# Nanobody mutations against an ArsR family regulator

The starting design was a 116-residue nanobody (VHH) modelled against an ArsR family transcriptional regulator from the TACK group. Every structure and effect described here was computed, and no binding measurements were involved.

Target sequence: MRIENMEERWIIRPLHNFLYQLIKNLISKKRVKGMADFITLDEIVHEIRESRLEIDIDEILSNLLKLEAWEYINVTNNGATLEIRLEEGA

Starting design: EVKLVESGGGLVQPGGSLRLSCAASGSFFKLMVMGWYRQTPGKQRDLVADINNDGSTNYGDSVKGRFTISRDNTKNTVYLQMNSLKPEDTAVYYCYGRITRDTEYWGQGTQVTVSS

Predicted starting complex, target first:
């Protein structure tokens, strides 16, 4: 699935690129506020919903795994949710 | 989508051993807390054991020292080694997996019966 300019049906970017930019933006916002340097799956889902995108959770998880395999992010489970961090040098 | 399939249940004598397996479909296994619950008729499901994606484990008090949970992320499988089985271990054993508190998956269950 690709995403472009707020409308999911004609998005030209692969979903993993969209998610990576979203993750970087959310972590950047937290860093500016002096907060944690990771985001949660819940926060990703929230932002996608606020952008009025309907992306299946399975697609989100699959693309998070791709990003982790490619060493752009690190994903850990804290027992309640997933925590996503940028890999060093990302 | 995640589907969980248990195997390895059956009838065993007291003091015996069984090894349960739970195979997960899909690619999300490595992200999950995996575990086992058991249930006897008319009672709530009780935690038997779970294992986080970092390998840390929790056990129910009644099984500590007798049961061992492990996972193999290359096979998308979680195992429960049950030693020194007692009649009170008789139950349906359910595999479960969890990514978030709101995203849980359950198997159909496998019967374990410990009887002379």
């Amino acid at each position: 699935m690709r995403i472009e300019n707020m409308e999911e049906r004609w998005i030209i970017r692969p979903l993993h690129n969209f998610l990576y930019q979203l993750i970087k933006n959310l972590i950047s916002k937290k860093r500016v506020k002096g907060m944690a340097d990771f985001i949660t799956l819940d926060e990703i889902v929230h932002e996608i919903r606020e952008s009025r995108l309907e992306i299946d959770i399975d697609e989100i998880l699959s693309n998070l795994l791709k990003l982790e395999a490619w060493e752009y992010i690190n994903v850990t489970n804290n027992g309640a949710t997933l925590e996503i961090r940028l890999e060093e040098g990302a | 989508e995640v589907k969980l399939v248990e195997s390895g249940g059956g009838l065993v004598q007291p003091g015996g051993s069984l090894r349960l397996s739970c195979a997960a479909s899909g690619s999300f296994f490595k992200l999950m807390v995996m575990g086992w619950y058991r249930q006897t008729p008319g009672k709530q499901r009780d935690l038997v054991a779970d294992i986080n994606n970092d390998g840390s484990t929790n056990y129910g008090d009644s099984v500590k020292g007798r049961f061992t949970i492990s996972r193999d992320n290359t096979k998308n499988t979680v195992y429960l080694q049950m030693n020194s089985l007692k009649p009170e271990d008789t139950a349906v054993y359910y595999c479960y997996g969890r990514i978030t508190r709101d995203t849980e998956y359950w198997g159909q269950g496998t019967q374990v019966t410990v009887s002379s």

Residues are numbered sequentially along each chain, not by an antibody scheme. In CDR1, F28 lay against the target's helical residues D58, L61, S62 and L65, while K30 touched target L65 and formed a salt bridge with target E68. L31 nestled among target L65, V75 and L82, with a backbone hydrogen bond to target N77.

In CDR3, I99 met target L61 and L82 and also made a backbone hydrogen bond to target N77. R98, T100 and R101 ran along the target loop, at G79, T81 and A80 respectively.

## Step 1: N53S

In silico, the N53S variant's affinity improved over the starting design. In CDR2, N53 had grazed target V75, T76 and N77, whereas the smaller serine only brushed N77. The backbone hydrogen bonds from I99 to target N77 and from R101 to target A80 disappeared, so the contacts did not explain the gain. This variant became the working design.

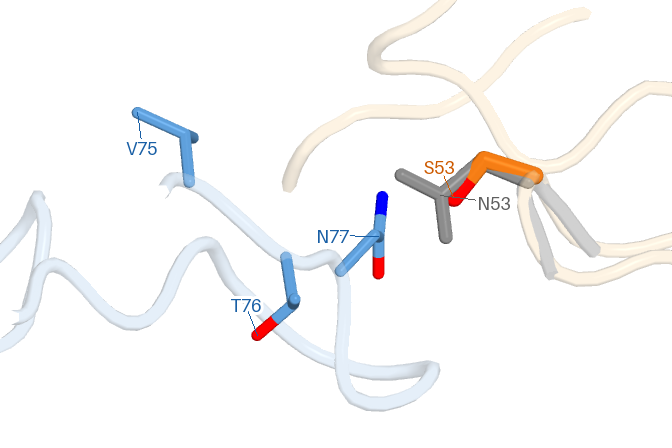
N53S beside target V75, T76 and N77, with the old side chain gray, the new one orange and target residues blue. These views use one predicted model apiece and draw its polar contacts as dashes; the discussion ignores those that don't recur across predictions.

## Step 2: I99D

I99D, placed in the working design, shifted predicted binding very unfavorably. I99 had rested on target L61 and L82, but the variant could not be placed reliably on the target. Burying a carboxylate against two leucines was probably too costly, and isoleucine stayed.

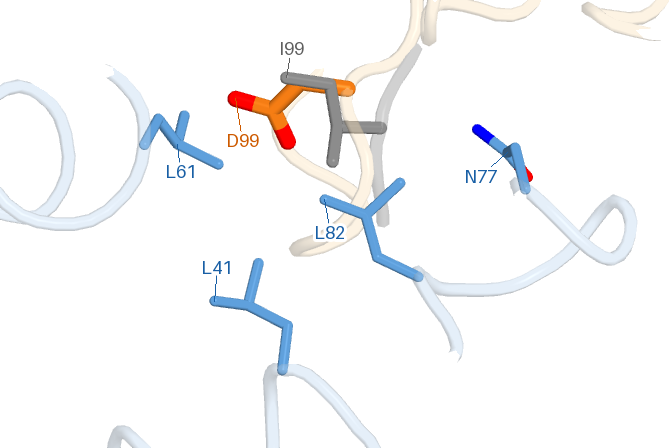
I99D overlaid on the earlier pose, with target L41, L61, N77 and L82.

## Step 3: F28S, L31T, N52T and I99Y

With F28S, L31T, N52T and I99Y, the complex was expected to be far less stable. No convincing pose emerged. F28, L31 and I99 had covered the target's leucine-rich patch, and N52 in CDR2 had hydrogen-bonded to the backbone of target N77. With so much disturbed, no single mutation could be blamed, and all were dropped.

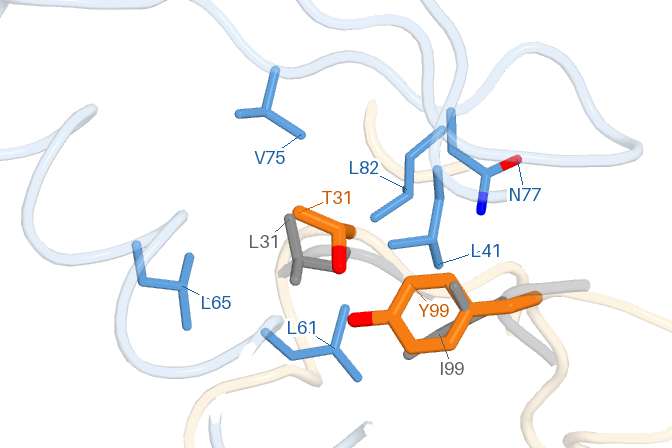
L31T and I99Y overlaid on the earlier pose, with target L61, L65, V75 and L82.

## Step 4: F28L and I99S

The takeaway for F28L with I99S was that predicted binding deteriorated sharply. The binding mode became uncertain. Leucine offered less surface to the target helix than phenylalanine, and serine removed the hydrocarbon facing target L61 and L82. Either could have weakened the packing, and neither was kept.

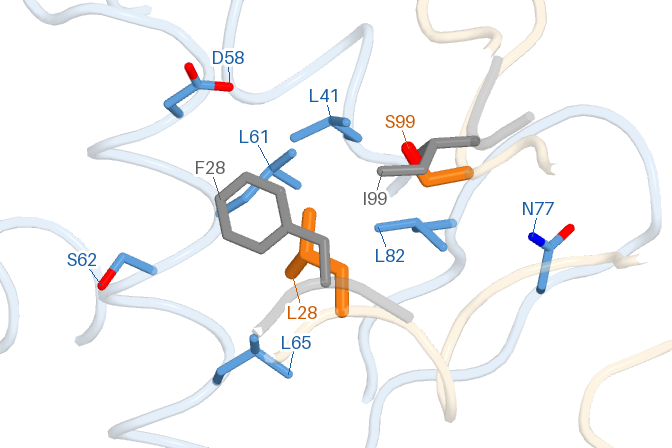
F28L and I99S near target D58, L61, L65 and L82.

## Step 5: S53D

The S53D variant's computed affinity fell far below the working design's. S53 had made only glancing contact with target N77, yet the variant had no dependable pose. Since the similarly sized asparagine had been accommodated, negative charge was the likely problem. Serine remained.

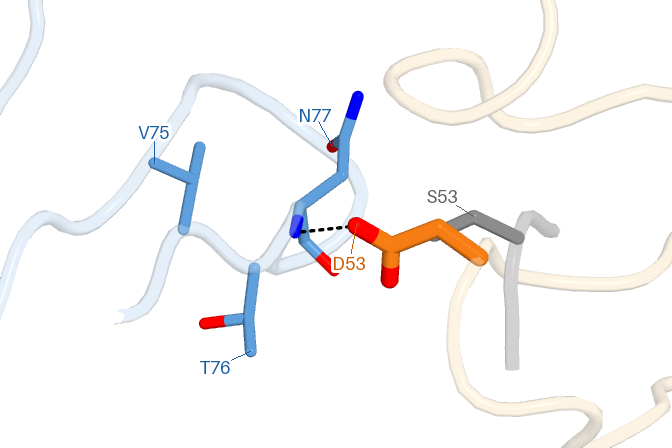
S53D beside target V75, T76 and N77.

## Step 6: F28Y, V33I, I99V and R101V

Together, F28Y, V33I, I99V and R101V shifted modelled binding favorably. Y28 kept the ring against target D58 and L61 and added a hydrogen bond to D58, though it gave up target S62 and L65. In CDR1, I33 pressed against target N77 and G79, which valine had only skimmed. V99 preserved the contacts with target L61 and L82.

V101 settled against target A80 and restored the backbone pairing there, and R98 gained a backbone hydrogen bond to target N77. The credit could not be divided, and all four mutations entered the working design.

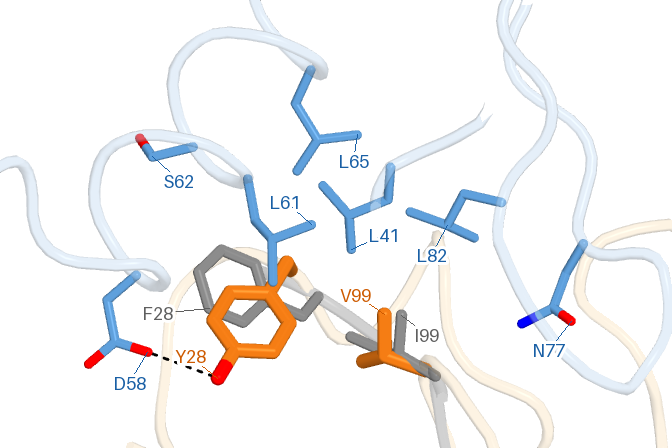
F28Y and I99V among target D58, L61, L65 and L82.

## Step 7: Y28S

Once the binder acquired Y28S, the complex was predicted to be less stable. Serine still touched target L61, and binder L31 now reached that leucine too, but the packing and hydrogen bond with target D58 were gone. A hydroxyl without the ring's reach seemed insufficient, so tyrosine stayed.

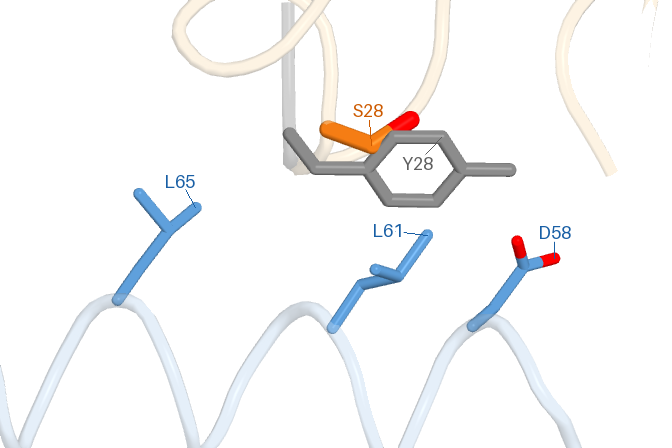
Y28S with target D58, L61 and L65.

## Step 8: V101P

For V101P, predicted binding held about steady. Proline, which has no backbone NH, lost valine's hydrogen bond to target A80 and only grazed that residue. R98 also lost its backbone bond to target N77. These bonds appeared dispensable here, but with no gain the working design retained valine.

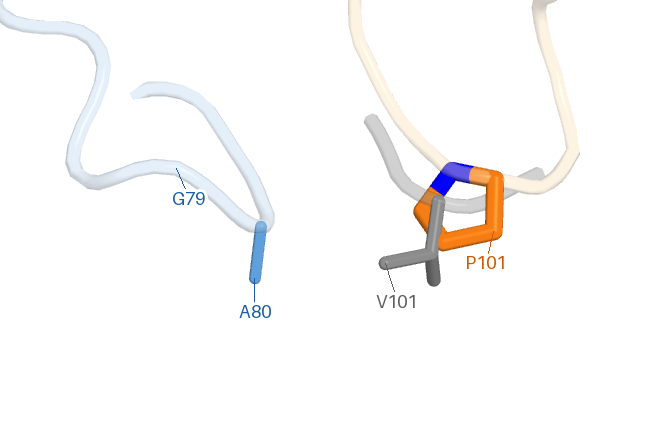
V101P next to target G79 and A80.

## Step 9: Y28T

In silico, the Y28T variant's affinity declined steeply relative to the working design. Threonine touched target L61 but lost target D58, which hydrogen-bonded to Y105 in CDR3 instead. The R98 backbone bond to target N77 also went. Losing the ring probably hurt, though the contacts did not clearly explain why threonine fared worse than serine. It was discarded.

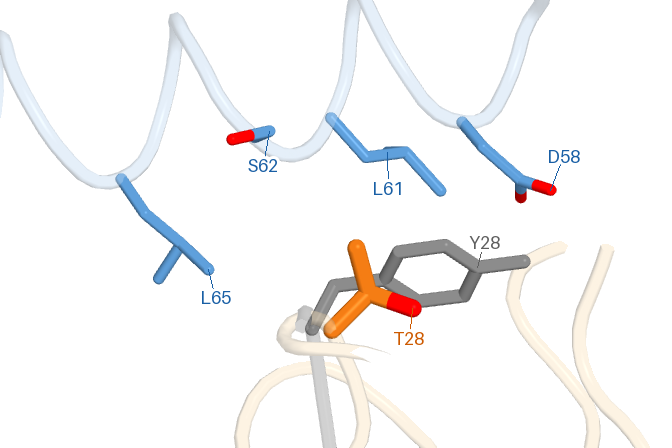
Y28T with target D58, L61, S62 and L65.

## Step 10: S27A and V99I

S27A and V99I, added to the working design, shifted predicted binding unfavorably. Position 27 in CDR1 still skimmed target S62 and L65, and position 99 still sat on target L61 and L82. The unchanged contacts offered no explanation, and both mutations were set aside.

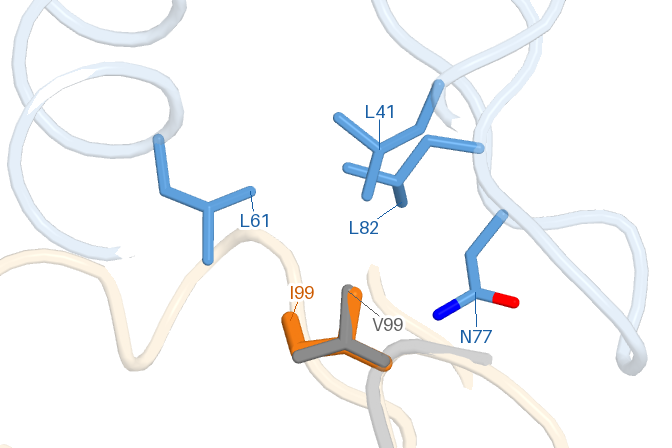
V99I among target L41, L61, N77 and L82.

## Step 11: S27M, K30Y, S53L and V101L

Given S27M, K30Y, S53L and V101L, the modelled complex was much less stable. It had no trustworthy pose. Bulkier side chains replaced two lightly engaged serines, the lysine on target L65 and the valine on target A80. Crowding was possible but could not be traced to one site, and none was retained.

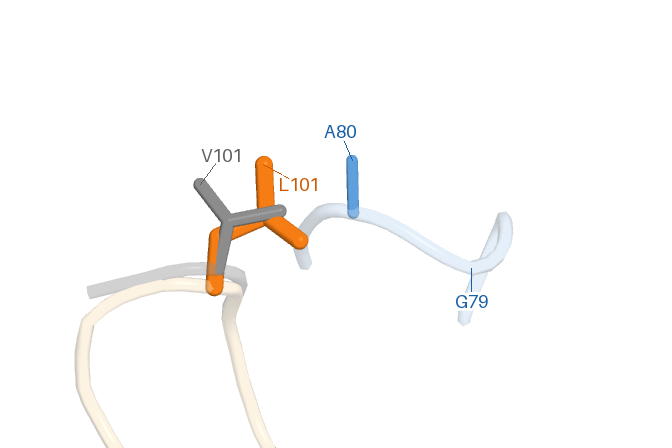
V101L next to target G79 and A80.

## Step 12: V99F

The verdict on V99F was a severe loss of predicted binding. Valine had fitted against target L61 and L82, whereas phenylalanine left the pose unresolved. Both are hydrophobic, which suggested that this site had room for a compact branched side chain but not a rigid ring. Valine stayed.

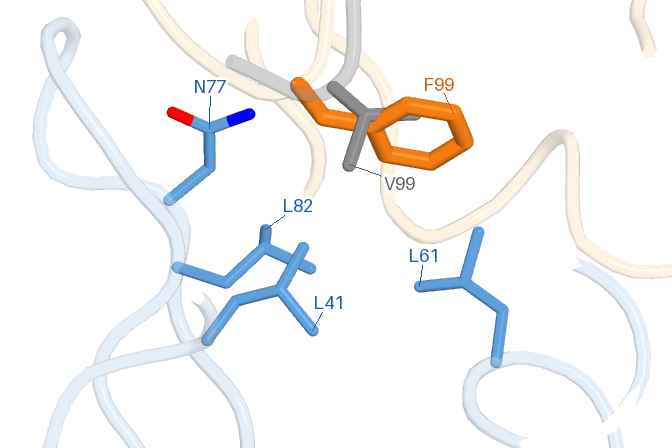
V99F among target L41, L61, N77 and L82.

## Step 13: Y28N

The Y28N variant's computed affinity dropped well below the working design's. No reliable pose was found. Asparagine can donate hydrogen bonds, but it probably could not both cover target L61 and reach target D58 as tyrosine had. Y28 was kept.

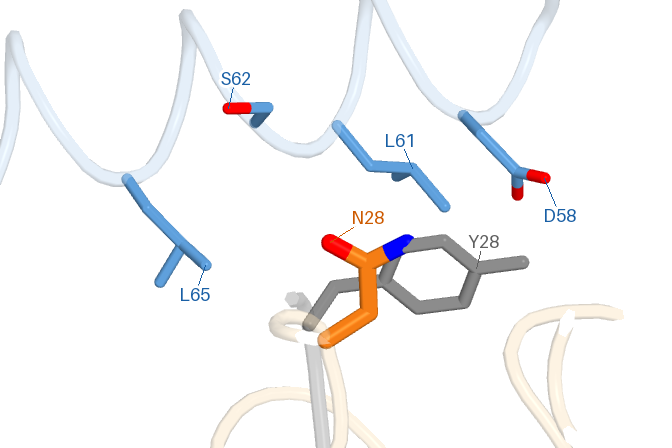
Y28N with target D58, L61, S62 and L65.

## Step 14: Y28F, K30G, I33V and S53G

Y28F, K30G, I33V and S53G together moved predicted binding strongly in the wrong direction. The pose was uncertain. The set removed the hydroxyl bonded to target D58 and the side chain on target L65, and trimmed those near target N77 and G79. F28 and V33 had been accommodated earlier, so the flexible glycines were plausible but unproven causes. The working design was unchanged.

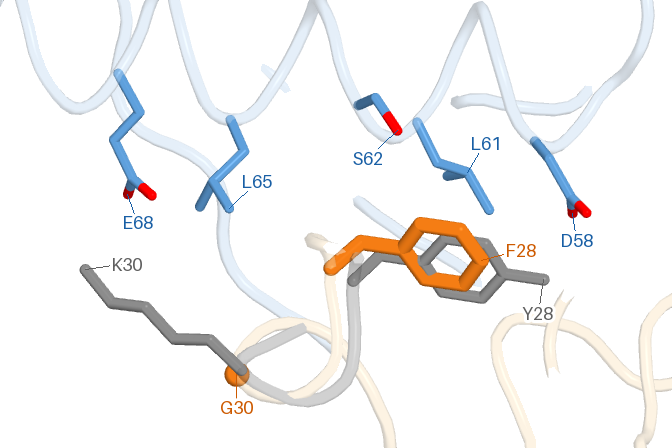
Y28F and K30G with target D58, L61, L65 and E68.

## Step 15: Y28N and K30G

With Y28N and K30G, the complex was expected to be far less stable. Again there was no credible pose. The pair stripped away the side chains lying on target D58, L61 and L65. Y28N alone had already done comparable damage, so little could be learned about K30G. Neither was adopted.

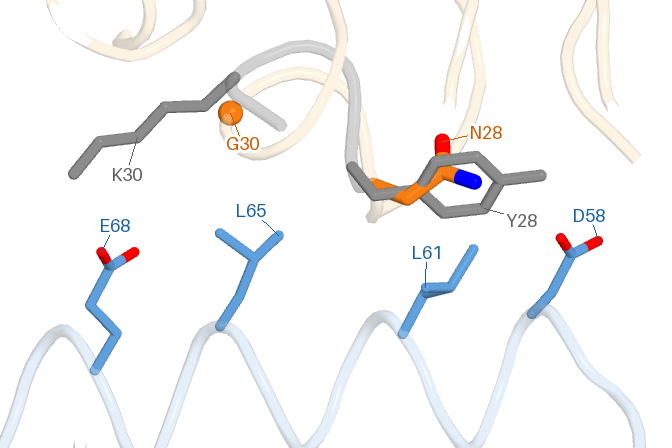
Y28N and K30G with target D58, L61, L65 and E68.

## Step 16: T100S

The takeaway for T100S was that predicted binding improved. Serine lay against target T81 as threonine had, with one methyl group fewer. The only new contact brought binder D102 near target D42, a normally repulsive pairing, so the contacts did not account for the gain. S100 joined the working design.

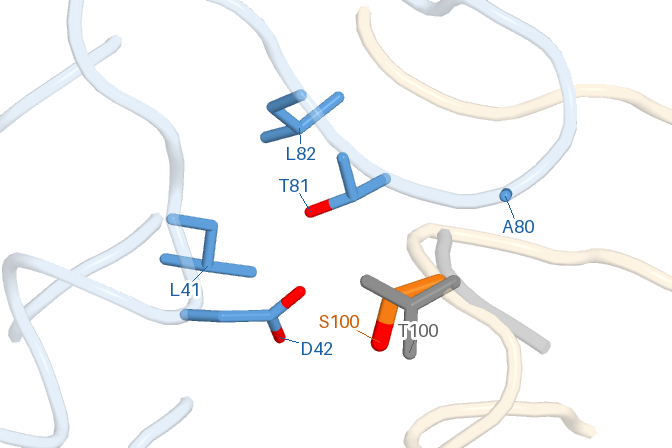
T100S near target D42, A80, T81 and L82.

## Step 17: S53I and T103I

In silico, affinity with S53I and T103I improved over the working design. I53 packed against target T76 and N77, where serine had only brushed N77. In CDR3, I103 leaned on target I57, which threonine had scarcely reached. L31 regained target L82 and V99 formed a backbone hydrogen bond to target N77, while I33 lost target G79. Added nonpolar contact at the edges probably helped, though neither mutation was tested alone. Both were carried forward.

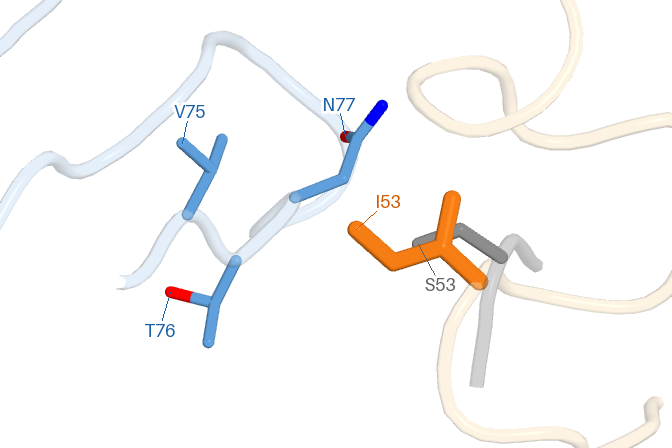
S53I beside target V75, T76 and N77.

## Step 18: S27L, K30N, L31E and Y105E

S27L, K30N, L31E and Y105E, placed in the working design, shifted modelled binding very unfavorably. No well-defined pose remained. L31E introduced a charge where leucine had met target L61, L65, V75 and L82, and Y105E put an acid near target D58. Both were plausible liabilities, but the changes at 27 and 30, beside target L65, could also have contributed. All were rejected.

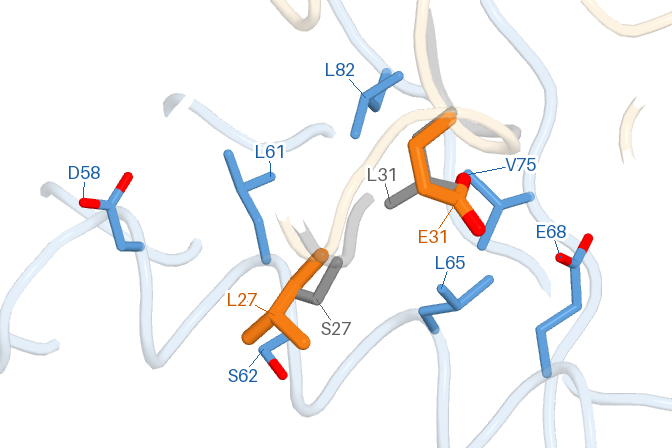
S27L and L31E overlaid on the earlier pose, with target L61, S62, L65, V75 and L82.

## The resulting design

The best design came from step 17 and carried F28Y, V33I, N53I, I99V, T100S, R101V and T103I relative to the start. Its predicted binding was far better than the starting design's, and its interface was modelled with confidence.

Final design: EVKLVESGGGLVQPGGSLRLSCAASGSYFKLMIMGWYRQTPGKQRDLVADINIDGSTNYGDSVKGRFTISRDNTKNTVYLQMNSLKPEDTAVYYCYGRVSVDIEYWGQGTQVTVSS

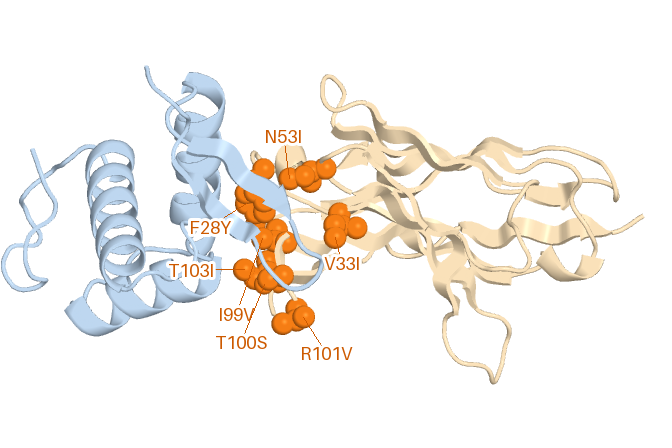
The whole final complex, with the target pale blue, the binder pale orange and side chains that differ from the start as orange spheres.

## What this target wanted from a binder

The predictions favored covering target L61, L65, V75 and L82 with well-fitted hydrophobic side chains. Binder position 28 did best with an aromatic ring, and tyrosine also hydrogen-bonded to target D58. Position 99 suited compact valine or isoleucine. L31 and K30 completed this patch, although neither was changed alone.

Around target N77 and the adjoining loop, the favored design made hydrogen bonds involving backbone atoms through binder L31, N52, R98, V99 and V101. Serine was preferred over threonine at 100, and position 101 tolerated proline. Isoleucines at 33, 53 and 103 added peripheral packing, with support only from combined mutations.

The predictions argued most clearly against small polar residues at 28, aspartate or phenylalanine at 99, and aspartate at 53.